Client: How can a nanobody cover a patch of Methylobacterium TonB where greasy helix and strand surfaces lie among charged side chains, without burying a charge unpaired?

The target is: MSSRLLTHGTVLLGLLLVPWPAQARTGVTPAVRNWLSALVTRIDAVDRTDRRGETRGAAGTVVVRVAIAPDGSVRQAEIESSSGSPGLDRRALRAVRGASPFKPPPAELLAETGVADLSVPVQFGP

The starting binder is: QVQLQESGGGLVQAGGSLRLSCVASGRDFSDDAMVWFRQAPGKERKFVAAIVGTSTFYAESVKGRFTISRDNAKNTVHLQMNSLKPEDTAVYYCHSQDPSGLEEYWGKGTQVTVSS

In silico complex, binder last:
Amino acid sequence: MSSRLLTHGTVLLGLLLVPWPAQARTGVTPAVRNWLSALVTRIDAVDRTDRRGETRGAAGTVVVRVAIAPDGSVRQAEIESSSGSPGLDRRALRAVRGASPFKPPPAELLAETGVADLSVPVQFGP
Amino acid sequence: QVQLQESGGGLVQAGGSLRLSCVASGRDFSDDAMVWFRQAPGKERKFVAAIVGTSTFYAESVKGRFTISRDNAKNTVHLQMNSLKPEDTAVYYCHSQDPSGLEEYWGKGTQVTVSS
């Protein structure tokens, strides 16, 4: 192929020069960041498909305390910090609960209780 | 050369406060996801807090006590730690990942020790 494949190192030589698992420390971190991004995306997708329009156009942030089991199911969801709007608060809880199940949370997110116990902001508008 | 440099660790009594900083250099980090992890001796690395866009996420064990923030003009992320407990004793690591997911970086860590 091109000479650039040789200058970047042959795939086999590159793998031998960077032995696994000595470089595995980078793999743990992307799992948490990627999972949080997927969580936000999932909640947003569920909210967008919610046919209740009672708070359409409203803006605010609701902080929801969630407990997520290793299988991704929501065990608990409750308002930790209200937006000041009961409508937005209800909408946030519906979106979080309706997003169950999430992808399985990585081990770094699991508390001693065996669940991912997190404070999650749910943002609306504008 | 991209680097992340943590600072602000130290020894503090229970109930005290510390403010950690992570200064990024080598490019603009305004669009990166920034995460704090911690690792106590003999334990696995655990998530503490993240800032992704304008959204902040916390482990419940630190919610209400720790605050993550970023100052994009200074390419810096902070972790304000209040009401510190002995169980918060760990090496704290700053981590970044760009929006594409192809570039990620770790700082070398800063020690936080909370005495009872």

Consultant: It has to match both kinds of chemistry. All structures and binding changes here are computed, not measured, and numbering runs sequentially along each chain. Initially, binder Phe47 and Phe57 flank target Leu36, while binder Tyr58 and Glu60 make backbone hydrogen bonds to a target strand.

Client: How would you classify the first round, T54Q+Q97N+D98G?

Consultant: As strongly affinity-reducing, by prediction. In the parent sequence, CDR3 Gln97 rests against target Arg33, while Thr54 and Asp98 only graze the target. The variant has no reliable pose. A shorter residue 97 and a flexible glycine might loosen the loop, but no mutation is isolated.

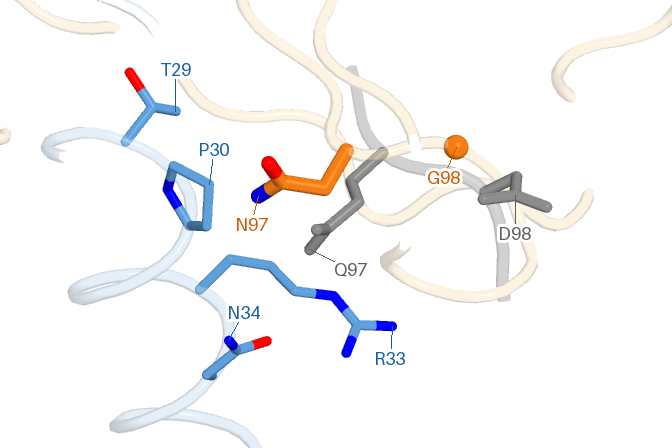
Q97N+D98G on the parent pose near target Pro30 and Arg33, with old side chains gray, new ones orange and target residues blue. These views use one predicted model apiece and draw its polar contacts as dashes; a bond that most other predictions lack is treated as absent in the text.

Client: Does F57I+Y58R+H95R weaken or strengthen association?

Consultant: It is predicted to weaken it, leaving no dependable pose. Binder Phe57, in CDR2, covers target Leu36, Val40 and Pro121, and Tyr58 pairs with the backbone of target Ser119; His95 has no steady contact. Isoleucine may cover that nonpolar patch less well, though either arginine could also be responsible.

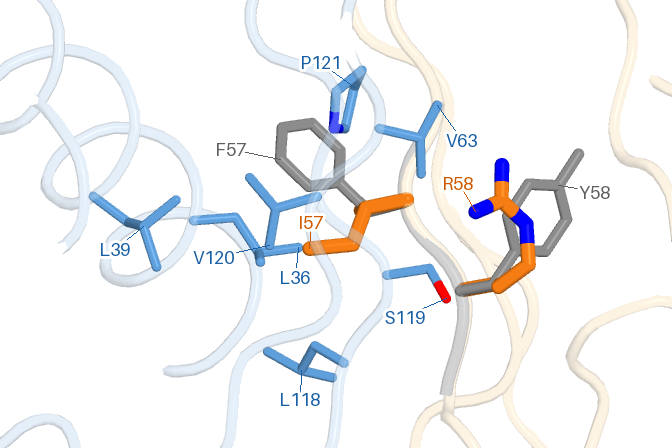
F57I+Y58R on the parent pose near target Leu36, Ser119 and Pro121.

Client: Does T56L+Y58H+P99M make the complex less stable?

Consultant: Yes, the modelled complex is less stable, with an uncertain pose. Binder Thr56 and Pro99 had only glancing contacts. Losing Tyr58 at the strand pairing is one possible cause among three.

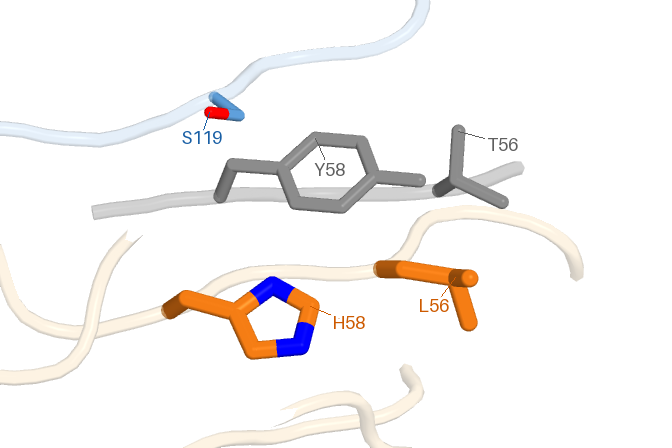
Y58H+T56L beside target Ser119.

Client: What is the consequence of Y58F alone?

Consultant: Reduced predicted binding, again without a trustworthy pose. Only a hydroxyl is removed, and binder Tyr58 bonds to target Ser119 through its backbone, so the contacts don't explain this. The hydroxyl may help hold the binder's local shape.

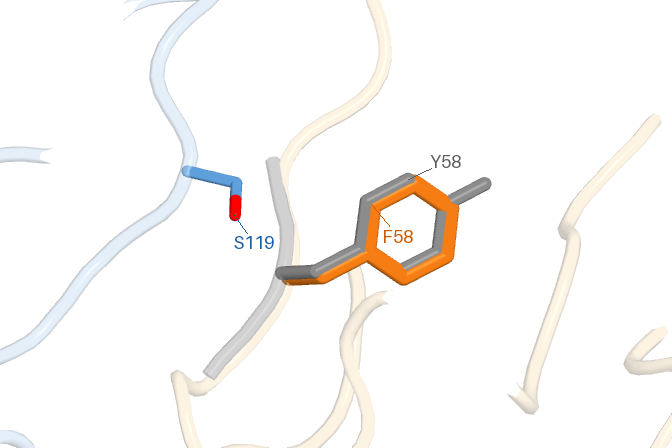
Y58F on the parent pose beside target Ser119.

Client: Does A33T+S55R+P99D help or hurt?

Consultant: It helps in the prediction and becomes the parent sequence. In CDR2, Ser55 only skimmed the target; Arg55 lies across target Val40, Pro121 and Gln123, hydrogen-bonds to Gln123 and forms a salt bridge with Asp44. Arginine suits such a rim, having a greasy stem and a charged tip. Binder Asp99 gains a backbone hydrogen bond to target Arg33, which Thr33 contacts as alanine did. Any of the three may contribute.

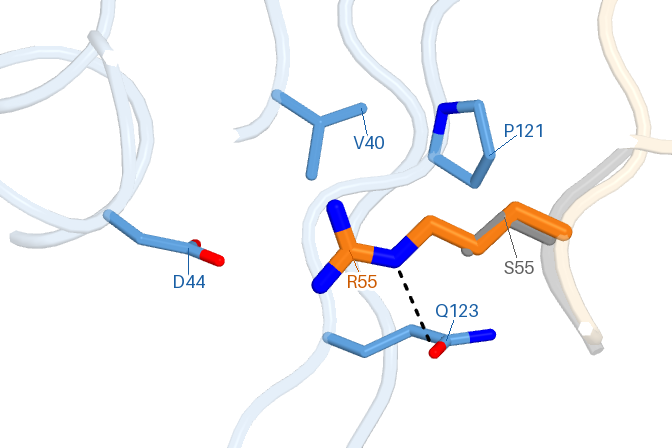
S55R with target Val40, Asp44, Pro121 and Gln123.

Client: Should Q97E+D98N+E104D bind worse than the parent sequence?

Consultant: No, it is expected to bind better, and we carry it forward. Binder Glu97 keeps glutamine's contact with target Arg33, Asn98 still grazes that arginine, and Asp104 loses a faint touch on target Thr29 and Pro30. Moving negative charge from 98 to 97 may complement the arginine better, although no new salt bridge appears.

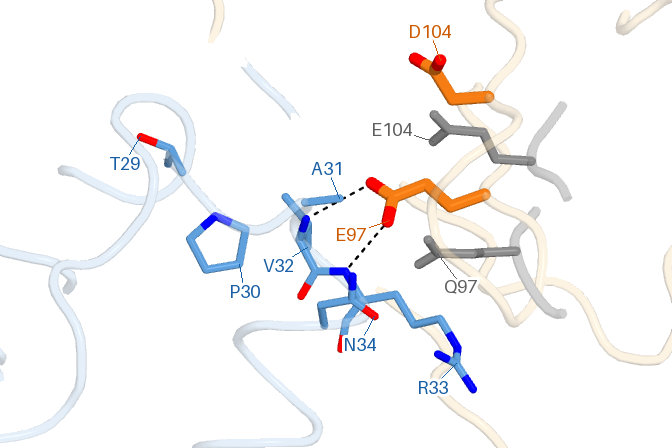
Q97E+E104D near target Thr29, Pro30 and Arg33.

Client: Where does V35M+N98S+G101N fall?

Consultant: It is predicted to be sharply affinity-reducing. Binder Met35, in CDR1, newly reaches target Val32, while Ser98 and Asn101 make no steady contact. Binder Asp99 trades its backbone hydrogen bond with target Arg33 for a salt bridge. These contacts don't explain the loss; crowding by methionine or an altered CDR3 shape might.

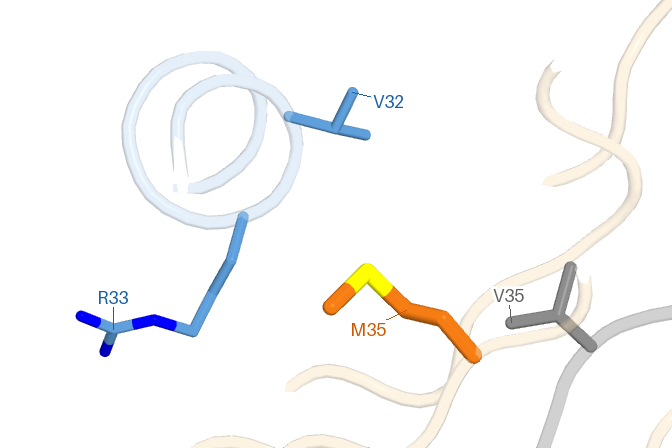
V35M near target Val32 and Arg33.

Client: Is association weaker or stronger with V52L?

Consultant: Stronger, as modelled, so Leu52 joins the parent sequence. Binder Val52 leaned on target Leu36, whereas leucine reaches Ser37. This mutation earns the credit alone, probably because its extra length fits CDR2 more snugly against the helix.

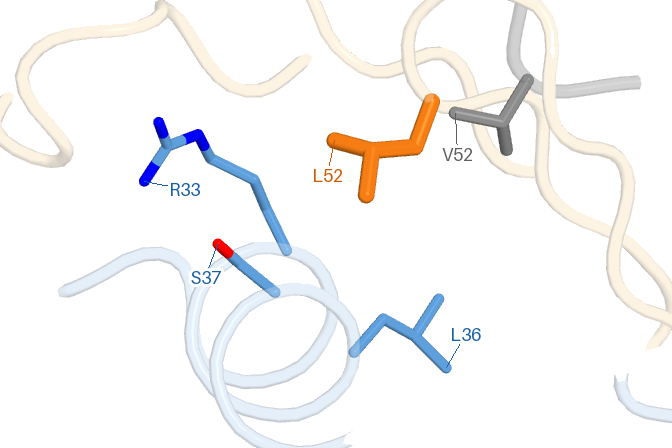
V52L beside target Arg33, Leu36 and Ser37.

Client: Does F57Y+E97R+D99P destabilise the complex?

Consultant: Yes, greatly in the prediction, and no pose is convincing. Binder Phe57 sat on target Leu36, Val40, Val120 and Pro121, while Glu97 and Asp99 both hydrogen-bonded to Arg33. The variant adds a hydroxyl at a greasy patch and swaps two acids near an arginine for a base and a proline. Either could be costly.

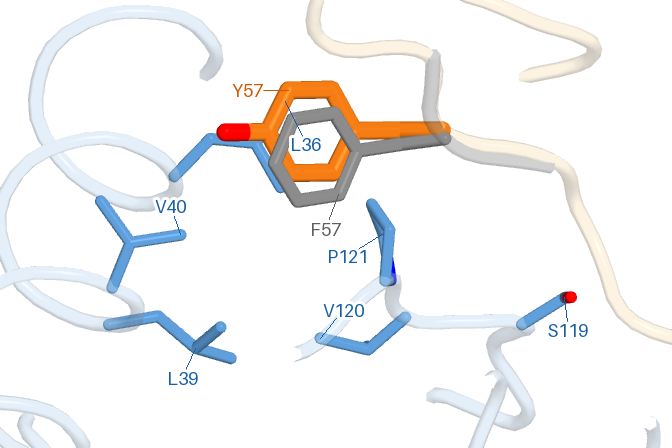
F57Y on the parent pose near target Leu36, Val40, Val120 and Pro121.

Client: How would you summarise D104K?

Consultant: Predicted binding is essentially unaltered, so the parent sequence stays. Binder Asp104 brushes target Arg25 and Val28; lysine brushes Val28, Thr29 and Pro30. Tolerance of a charge reversal suggests that this CDR3 position is peripheral.

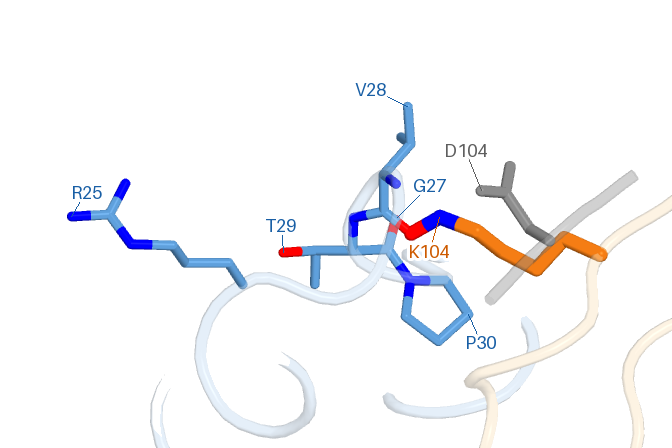
D104K near target Arg25, Val28, Thr29 and Pro30.

Client: Is N98G+G101Y+D104G a help or a hindrance?

Consultant: A large hindrance, by prediction. All three binder positions had only light contacts, and Tyr101 loses even those. The pose shifts, costing binder Lys46 its hydrogen bond to target Ala107, Arg55 its bond to Gln123, and Phe57 its contact with Val120. Relocating glycines may reshape CDR3 enough to disturb distant contacts.

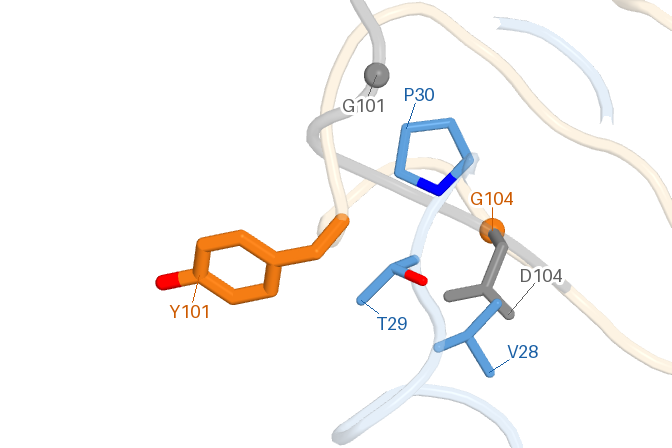
G101Y+D104G near target Val28, Thr29 and Pro30, with the old binder laid onto the new pose.

Client: Would you expect E97R alone to bind worse?

Consultant: Yes, far worse in the model, with no credible pose. Binder Glu97 lay against target Pro30 and Arg33 and hydrogen-bonded to the latter's backbone. Arginine brings bulk and positive charge beside another arginine, so crowding or repulsion is plausible. This mutation could account for the F57Y+E97R+D99P result by itself.

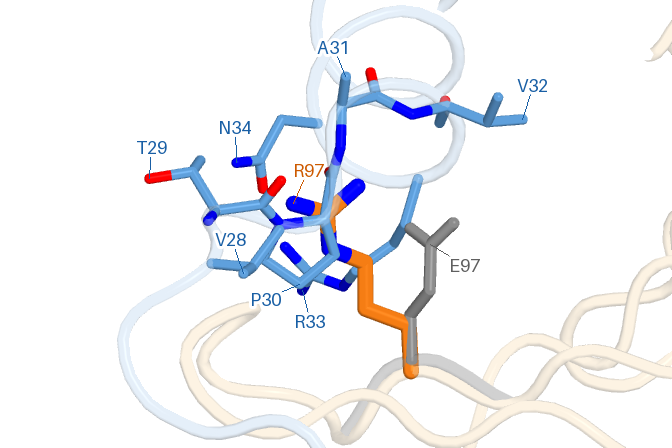
E97R on the parent pose near target Pro30 and Arg33.

Client: What class does F57K+Y58L+L102F belong in?

Consultant: Strongly affinity-reducing, as computed, with the pose unresolved. Lys57 would put a charge on the target's nonpolar patch around Leu36, and Leu58 removes the binder's tyrosine at the strand pairing. Binder Leu102 only grazed target Val28. I suspect the CDR2 mutations, but cannot separate them.

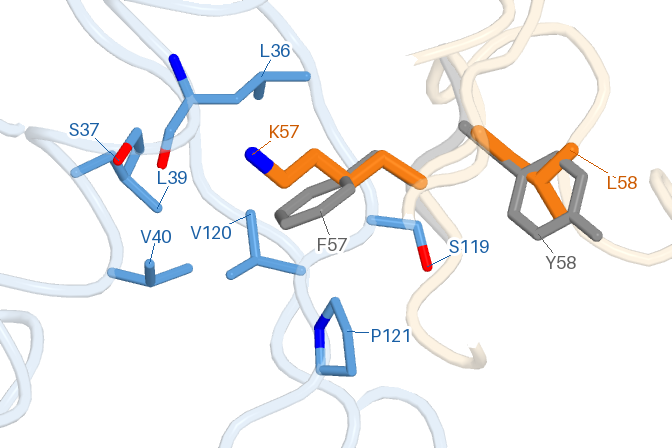
F57K+Y58L on the parent pose near target Leu36, Val40, Ser119 and Pro121.

Client: Does E103H+D104H+Y105G loosen or tighten association?

Consultant: It is predicted to tighten it, giving a new parent sequence. These CDR3 residues hardly touch the target before or after. Elsewhere, binder Phe37 and His95 settle onto target Pro30 and Asp99 forms a salt bridge with Arg33, while Glu97 leaves Pro30 and Arg55 loses its hydrogen bond to Gln123. The benefit looks indirect, perhaps from making room for the target segment around Pro30.

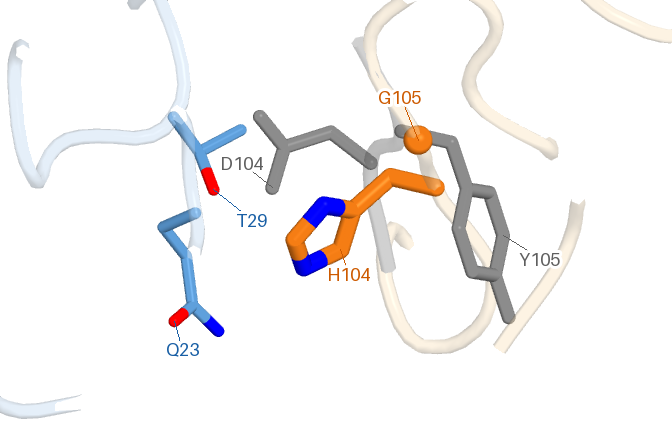
D104H+Y105G near target Gln23 and Thr29, with the old binder laid onto the new pose.

Client: Does stability fall with T56A+F57Y+Y58F?

Consultant: Yes, predicted stability falls steeply. Binder Ala56 grazes the target as threonine did, and Phe58 keeps the backbone bond to target Ser119. Tyr57 retains target Leu36, Val40 and Pro121 but loses Val120, and binder Phe37, His95 and Trp106 all lose Pro30. A hydroxyl at 57 may fit poorly, but Y58F was already unfavorable alone.

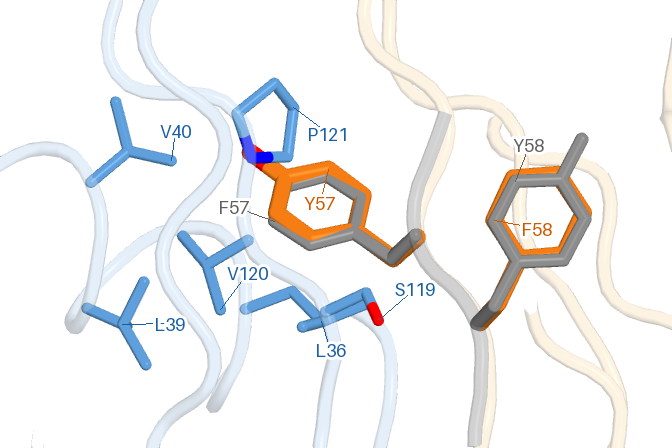
F57Y+Y58F near target Leu36, Ser119, Val120 and Pro121.

Client: And what does D31T do to binding?

Consultant: It leaves predicted binding about the same and is not kept. Neither side chain at this CDR1 position steadily contacts the target, which probably explains the indifference.

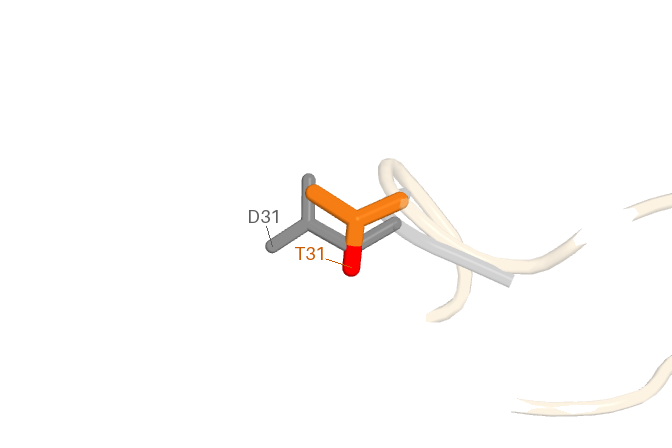
D31T, with no target residue close enough to be drawn.

Client: Which design is best overall, and what does this target want?

Consultant: The best combines A33T+S55R+P99D, Q97E+D98N+E104D, V52L and E103H+D104H+Y105G. It is predicted to bind far better than the start, with a confidently modelled interface.

Its sequence is: QVQLQESGGGLVQAGGSLRLSCVASGRDFSDDTMVWFRQAPGKERKFVAAILGTRTFYAESVKGRFTISRDNAKNTVHLQMNSLKPEDTAVYYCHSENDSGLHHGWGKGTQVTVSS

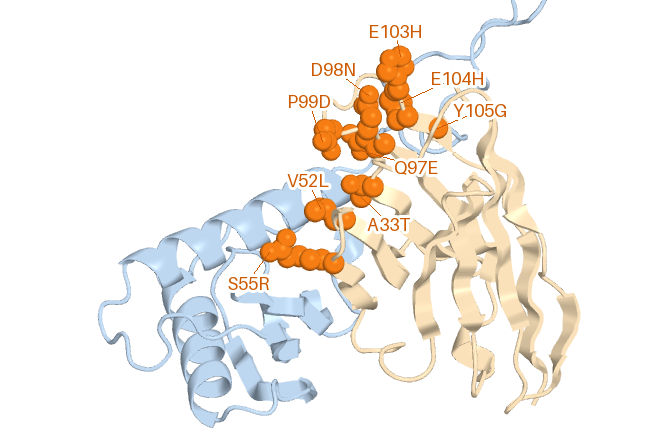
The final complex, with the target pale blue, the binder pale orange and side chains that differ from the start as orange spheres.

Consultant: The predictions favor a nonpolar center, with binder Phe57 and Leu52 against the target helix around Leu36, and Tyr58 retained at the strand pairing. At the rim they favor binder Arg55 over target Val40 and Pro121, and acidic Glu97 and Asp99 beside target Arg33, though these arrived in combinations. Its early salt bridge to Asp44 is something Arg55 lacks in the final model.

The binder's framework also carries the interface, though its role is untested by mutation: Phe37 and Phe47 cover target Val32, Trp106 meets Pro30, and Lys43, Arg45 and Glu60 pair with target Glu112, Glu108 and Arg65, respectively. Binder positions 31 and 104 appear more forgiving. The predictions argue against arginine at 97 and phenylalanine at 58, and, less directly, against replacing Phe57 or Gly101.